# Designing a minibinder for glutathione peroxidase

The target is glutathione peroxidase from Acetobacteraceae.

Target sequence: MTTAYDFTLPGLEAGTINLNDYRGRPLLIVNTASKCGFTPQYEGLQAIWCQFKKAGLVVIGVPSNDFGKQEPGTASEIADFCHRNYGVSFPMAARGSVKGANAIPLFQWLNKECGFLGCPRWNFYKYLINRSGQPAAWFSSLTPPTSPRVRDAIERTLLNG

Starting binder: NDDLYGPFSDEPYSDAERERYIRIILKAARNLLRQRRKNPSDPEIEEQIADLIFVILLVLVRIKAPAESVREVLEIIAEIKAIPN

Predicted structure:
């Protein structure tokens, strides 16, 4: 049975993010953009990362230019923006497609598993993966990452397994 | 995976949560209008705007947004749709 841990992402600046290294840990996977009205959600994502990383959560950002062409920069420009403006310290993947037939393998899997309503329709969709590597919840662009509903879902994945 | 926005919670939306979502939705709708005005003939961007409008409408229903707020959002959406291709 395929899990989120079966996927590998190229790292934003260098290297590889092998999700198997996070086996047993919940993941919050987010498609991101630097020139989006929702870009301030990076601040909330960093806060979630800092709050829950010691308990096991891994936040992973995947930059994408699919929605409104809002992530046009180079890898170096994207990395500098995230660090300089929001102090992002969670793993960031290289920019990739997250919708349609050209989506990166992780998002092809997420789109299939989360169904029609859970497919990303804008920047900053959030996909919570439980400790078995299966999707447990998803949240649209309109749900801030620090909302009580997101925190409650994260806490449940940390407690239940 | 049946839940749209938080499958582990069945609590109603508080007034504070509802107000926060409405503020986010209005900002998003105004941003879509600006984007549509800048790119009136791009079918890819048109499809993407329709997708986010769909999400906006689903969230308005789910949070049981007040009629005044729904009306305000729908006026912006009508303006987006009035722009010729």

All structures and binding effects here are computed estimates, plausible but not measured.

## Variant 1

What does I49F + E75D do to the starting binder?

Result: It is predicted to bind much more tightly and becomes the current lead. On helix 2, Ile49 only grazes the target's Trp122, whereas the larger Phe49 rests against it. Position 75, on helix 3, makes no steady contact either way. Aromatic packing is a plausible cause, though neither mutation is tested alone.

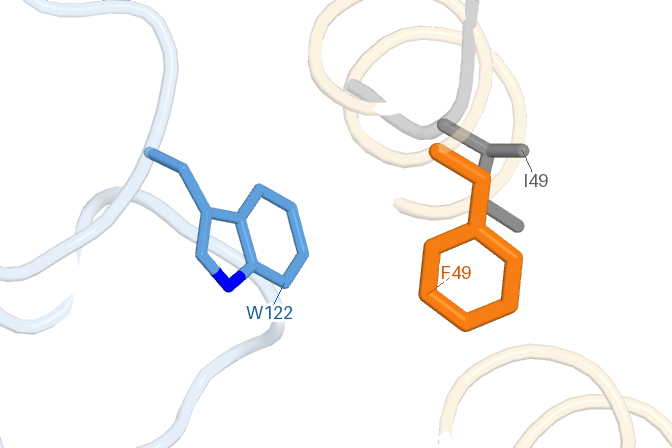
I49F beside the target's Trp122, with the old side chain gray, the new one orange and target residues blue. Dashes in these pictures mark polar contacts in a single prediction; the text goes by what most predictions agree on, which may be fewer bonds.

## Variant 2

How does F8W + A28M, in the opening loop and helix 1, compare?

Result: The calculation strongly disfavors it. Trp8 leaves the target's Ala136 and Ala137 for Arg156, while Met28 reaches beyond Phe38 to Leu142. The binder also loses Phe49's packing and Asp42's salt bridge to the target's Lys69, suggesting that the extra bulk shifts its seating.

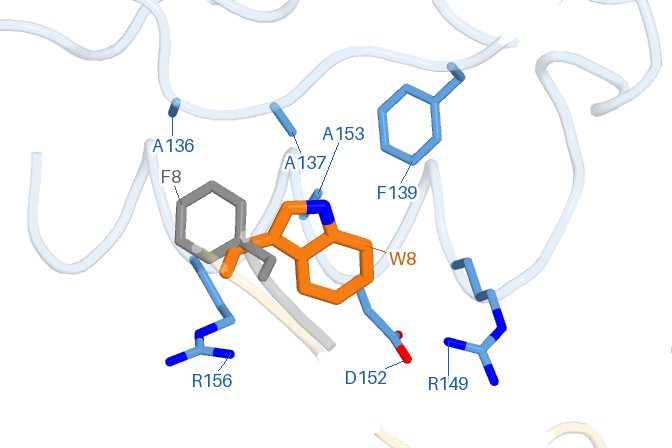
F8W with target residues including Ala136, Ala137 and Arg156.

## Variant 3

What follows from D42Q + L52Y?

Result: This pair ranks far worse. Neutral Gln42, in a loop, gives up the salt bridge to the target's Lys69. On helix 2, Tyr52 keeps leucine's contact with the target's Trp122 and adds Phe38. The lost charge or a hydroxyl in oily surroundings could be responsible.

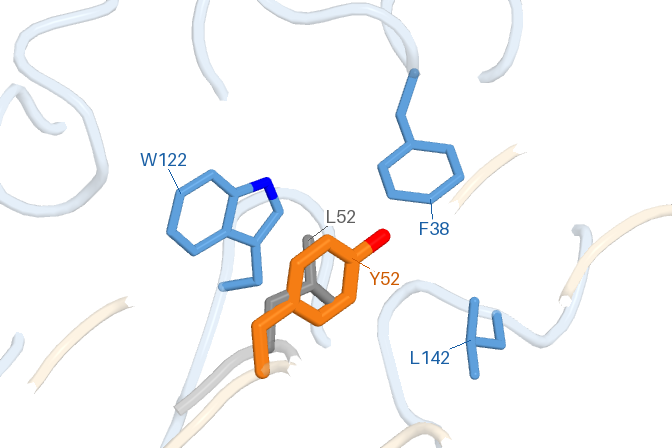
L52Y near the target's Phe38, Trp122 and Leu142.

## Variant 4

What happens with N31Y on helix 1?

Result: Predicted binding is weaker. Asn31 only brushes the target's Gly37, while Tyr31 hydrogen-bonds to Gln70. However, the binder's Phe8 loses the target's Ala136 and Ala137, which may outweigh that bond.

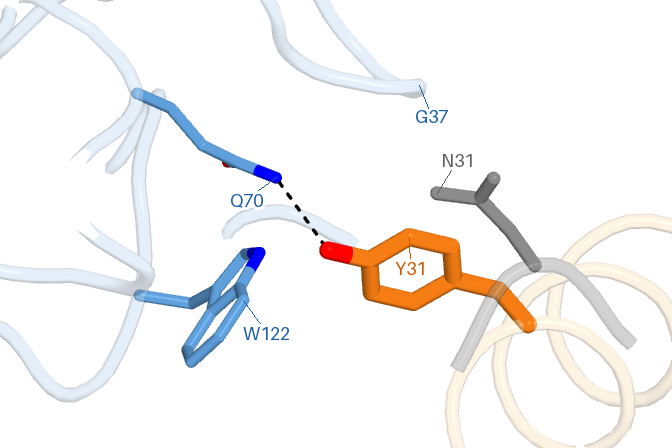
N31Y with the target's Gly37, Gln70 and Trp122.

## Variant 5

What is the effect of L52F?

Result: It is expected to enhance affinity and becomes the current lead. Leu52 lies against the target's Trp122, and Phe52 additionally meets Phe38, Ser141 and Leu142. A broad ring with no hydroxyl appears to fill this largely hydrophobic hollow well.

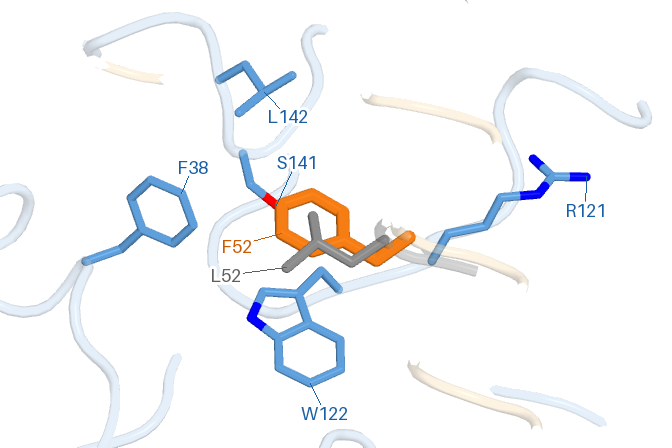
L52F among the target's Phe38, Arg121, Trp122, Ser141 and Leu142.

## Variant 6

How does D3E in the opening loop fare?

Result: The ranking is essentially unchanged, so the current lead stays. Asp3 only skims the target's Ala136 and Ala137, and Glu3 has no steady partner, so little seems to be at stake.

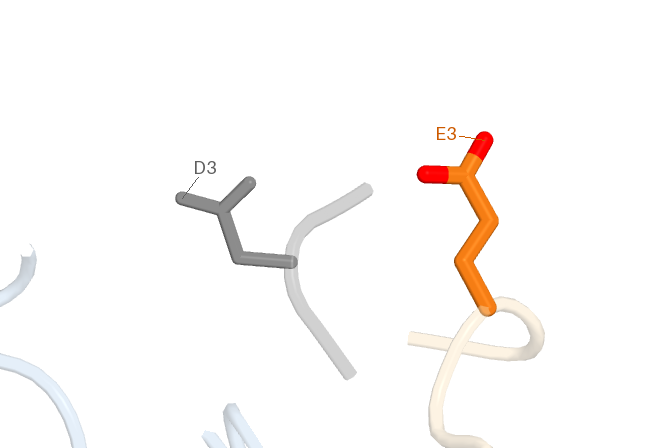
D3E, with the old binder overlaid on the new pose and no target residue close enough to draw.

## Variant 7

What does N31Y + A50G do?

Result: The variant is disfavored by the calculation. Tyr31 contacts the target's Gly37 and bonds to Gln70, but the binder's hydrogen bonds from Gln35 to Gln70 and Ser9 to Arg149 disappear. Tyr31 may compete with Gln35 for the same partner. Position 50 stays off the interface, although glycine could loosen helix 2.

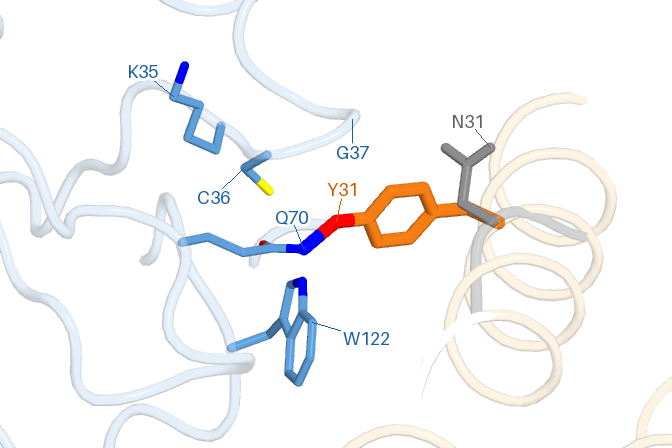
N31Y near target residues including Gly37, Gln70 and Trp122.

## Variant 8

How does Y21Q + N31Y + Q35L + E72K compare?

Result: It ranks better, and all four mutations enter the current lead. Tyr31 now nestles against the target's Cys36, Gly37, Phe38 and Trp122, hydrogen-bonding to Gln70 and Trp122. One helical turn away, Leu35 replaces glutamine's bonds to the target's Gly68 and Gln70 with packing against Trp122.

Also on helix 1, Gln21 bonds to the backbone of the target's Leu142, where tyrosine leaned on that residue and bonded to Thr143. Position 72 stays off the interface. Removing Gln35 may let Tyr31 settle, though no variant isolates that pairing.

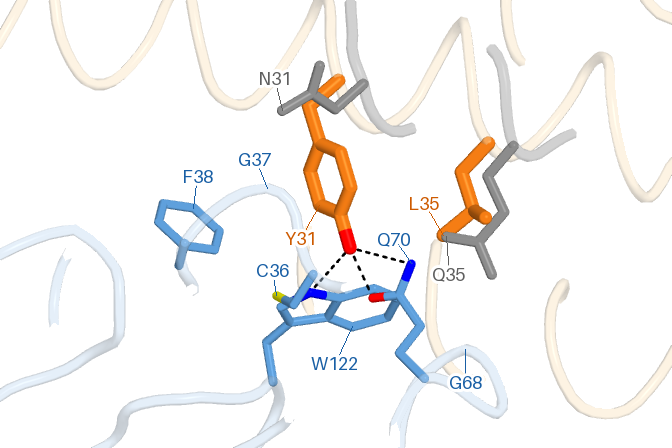
N31Y + Q35L with target residues including Gly37, Phe38, Gln70 and Trp122.

## Variant 9

What comes of N1Q + F49I?

Result: The calculation favors it, making it the current lead. Gln1 lightly touches the target's Cys114 and Gly115, where Asn1 had no steady contact. Ile49 holds Trp122 as Phe49 did, and the binder's Ile25 regains the target's Leu142. These small changes do not clearly explain the gain, but position 49 evidently needs no ring in this setting.

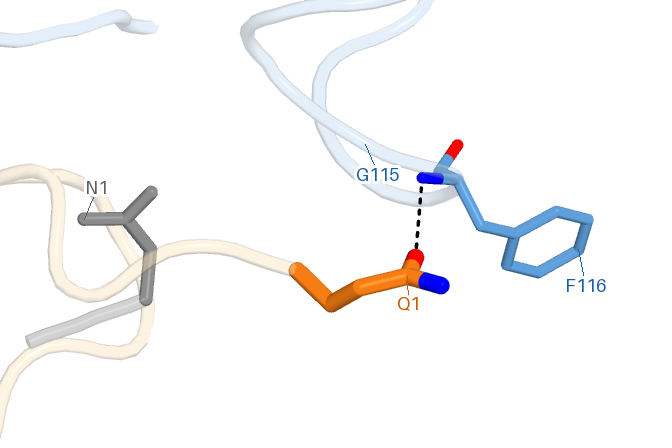
N1Q near the target's Gly115 and Phe116, with the old binder overlaid on the new pose.

## Variant 10

What does E11D do in the opening loop?

Result: Predicted affinity is about the same, and Glu11 stays. The shorter Asp11 loses packing against the target's Arg149 but keeps the salt bridge, suggesting that charge matters more than length.

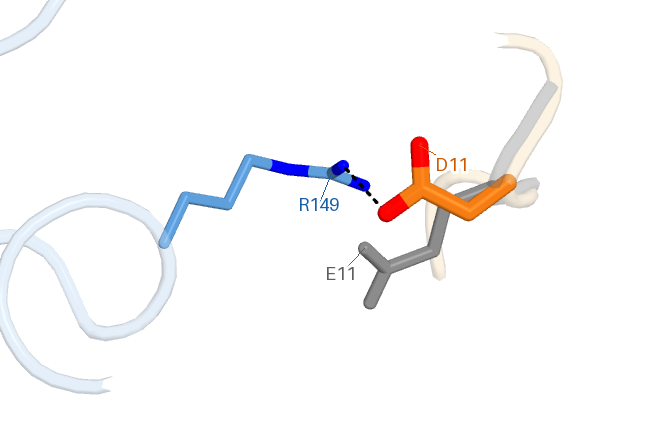
E11D beside the target's Arg149.

## Variant 11

How does G6S + F8L + Q21I + F52M fare?

Result: It is expected to reduce affinity. Ser6 sits closer than glycine to the target's Trp138, but Leu8 loses that residue and keeps only Leu117. Ile21's side chain cannot hydrogen-bond to the target's Leu142 backbone, and Met52 loses Ser141. The binder's Glu44 also loses its salt bridge to Lys69. Any of these losses could contribute.

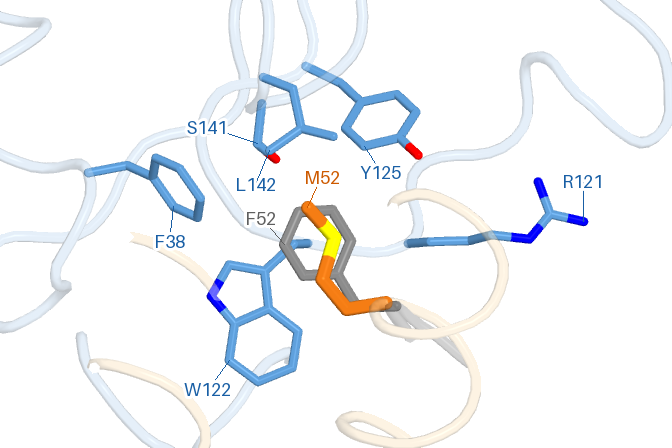
F52M with target residues including Phe38, Trp122, Ser141 and Leu142.

## Variant 12

What happens with E11D + A28L + E44D + Q48V?

Result: It ranks far worse, and no reliable binding arrangement emerges. In the current lead, Gln48 on helix 2 bonds to the backbone of the target's Asp66 and Gly68 and lies against Phe67 and Trp122. Valine's side chain cannot make those bonds. Leu28 might also crowd the target's Phe38, and the shorter Asp44 might miss Lys69. E11D was neutral alone, so it is the least likely cause.

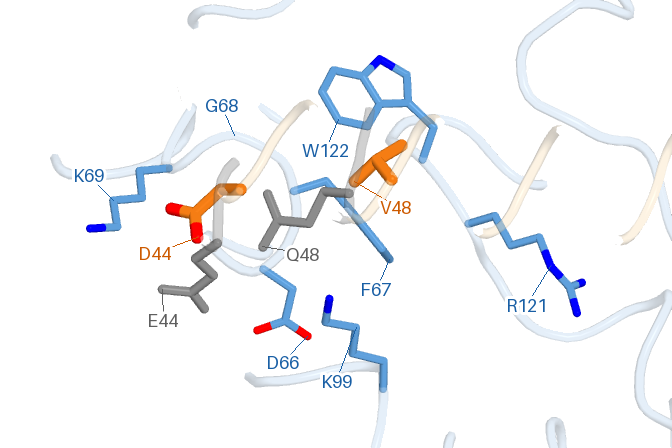
Q48V + E44D with target residues including Asp66, Gly68, Lys69 and Trp122.

## Variant 13

How does D2N + P12Y + Q48V + F52L compare?

Result: Binding is predicted to be much weaker, with the binder's placement too uncertain to assign contacts. Gln48's amide is again removed, along with the favored Phe52 ring. Tyr12 replaces a rigid loop proline whose backbone bonds to the target's Arg149, while Asp2 had no steady contact to lose. The helix 2 mutations are the likelier causes.

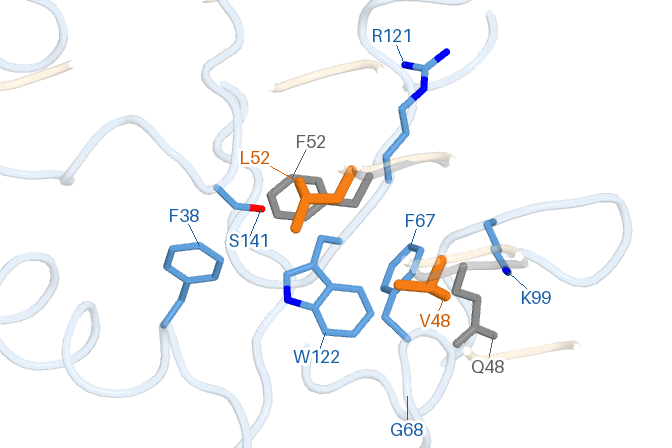
Q48V + F52L with target residues including Phe38, Phe67, Gly68 and Trp122.

## Variant 14

What follows from P12R + Q21I + L35R + Q48A?

Result: This set is strongly disfavored. Ala48 retains only the target's Trp122, Ile21 loses the bond to Leu142, and Arg35 trades Trp122 for Gly68's backbone. Arg12 keeps the backbone bond to the target's Arg149 but brings positive charge nearby, and the binder's Glu11 loses its salt bridge there. Every variant lacking Gln48 ranks far worse, pointing to its importance, though each carries other mutations.

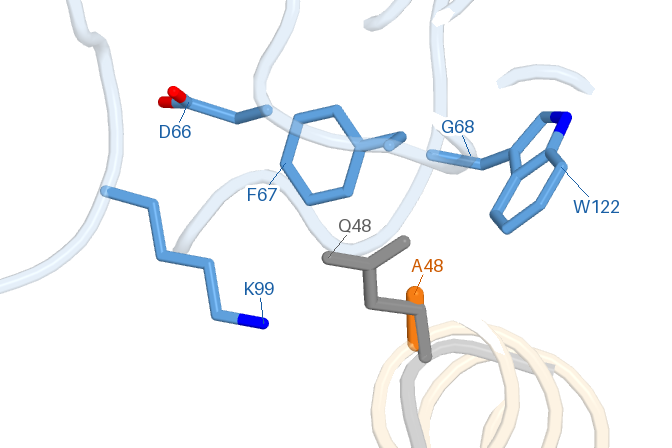
Q48A with target residues including Asp66, Phe67, Gly68 and Trp122.

## Variant 15

What does E11D + D51E do?

Result: The calculation shows no real preference, so neither mutation is kept. Asp11 preserves the salt bridge to the target's Arg149. On helix 2, either acid at position 51 only grazes the target's Arg121.

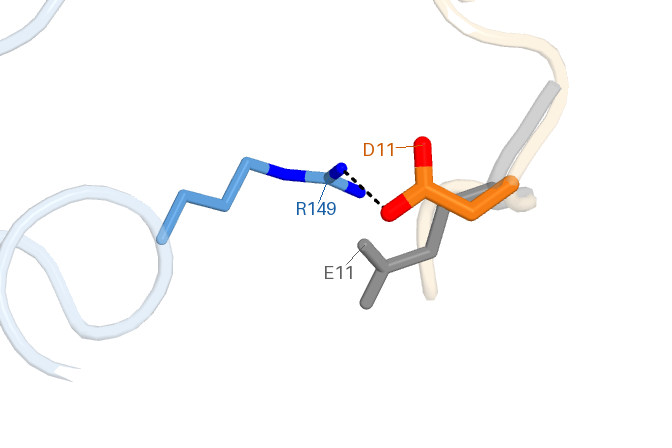
E11D next to the target's Arg149.

## Variant 16

What is the effect of A28I?

Result: It is predicted to bind more weakly. Ile28 keeps alanine's contact with the target's Phe38 and adds Leu142, but the binder loses Tyr31's packing against Gln70 and Glu44's salt bridge to Lys69. Together with the methionine and leucine variants, this suggests that bulk here disturbs the fit.

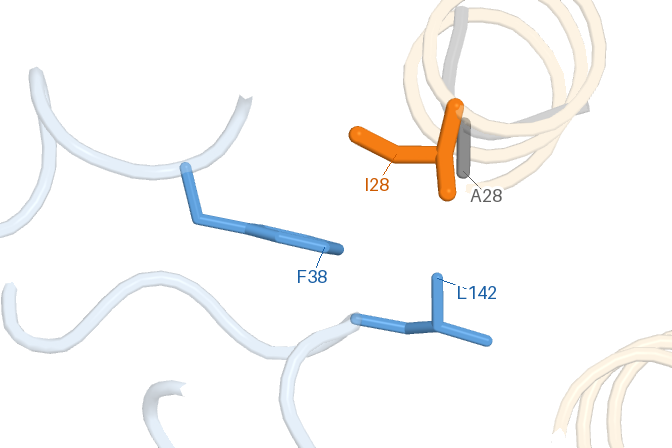
A28I with the target's Phe38 and Leu142.

## Variant 17

How does P7D in the opening loop fare?

Result: It ranks about level, and Pro7 stays. Asp7 keeps proline's contact with the target's Trp138, adds Phe139 and hydrogen-bonds to Ser140 and Thr143. The contacts do not explain the lack of gain, though stripping water from a charged group may offset them.

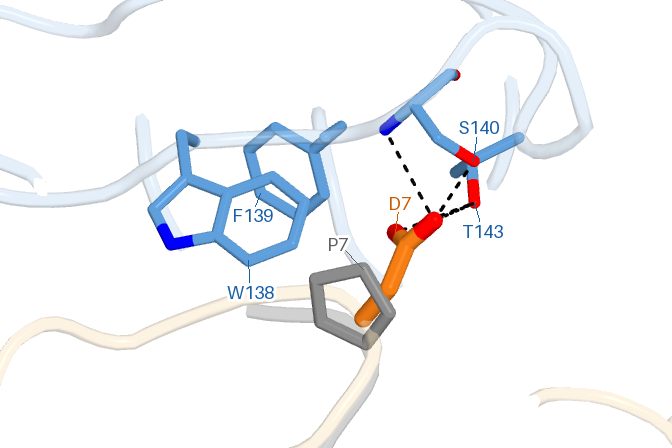
P7D with the target's Trp138, Phe139, Ser140 and Thr143.

## What this target wants from a binder

Variant 9 is the overall best and is predicted to bind much more tightly than the start. It carries N1Q + Y21Q + N31Y + Q35L + L52F + E72K + E75D.

Final binder: QDDLYGPFSDEPYSDAERERQIRIILKAARYLLRLRRKNPSDPEIEEQIADFIFVILLVLVRIKAPAESVRKVLDIIAEIKAIPN

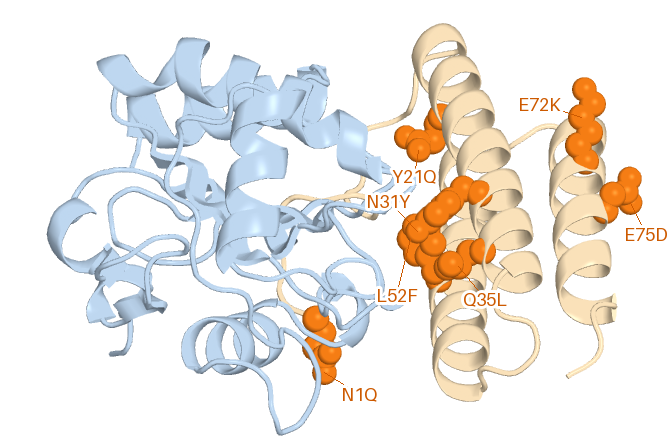
The final complex, with the target pale blue, the binder pale orange and side chains that differ from the start as orange spheres.

The predictions favor a hydrophobic cluster around the target's Trp122, Phe38 and Leu142. The binder supplies Phe52, small Ala28, Ile24, Ile25, Leu32 and Ile49, plus Tyr31, which is favored only in a combination that includes Leu35. In the opening loop, Leu4 and Phe8 cover the target's Trp138, while Tyr5 pairs backbones with that strand.

Among polar contacts, the predictions favor keeping Gln48 and Gln21 bonded to the target's backbone. They also favor acids at binder positions 11 and 17 facing the target's Arg149, and at 42 and 44 facing Lys69.

They discourage enlarging Ala28 or placing Tyr31 beside Gln35. Replacing Gln48, Phe8 or Asp42 also looks costly, although each was tested only in combination. Extra contacts alone do not ensure a predicted gain, especially when they displace existing ones.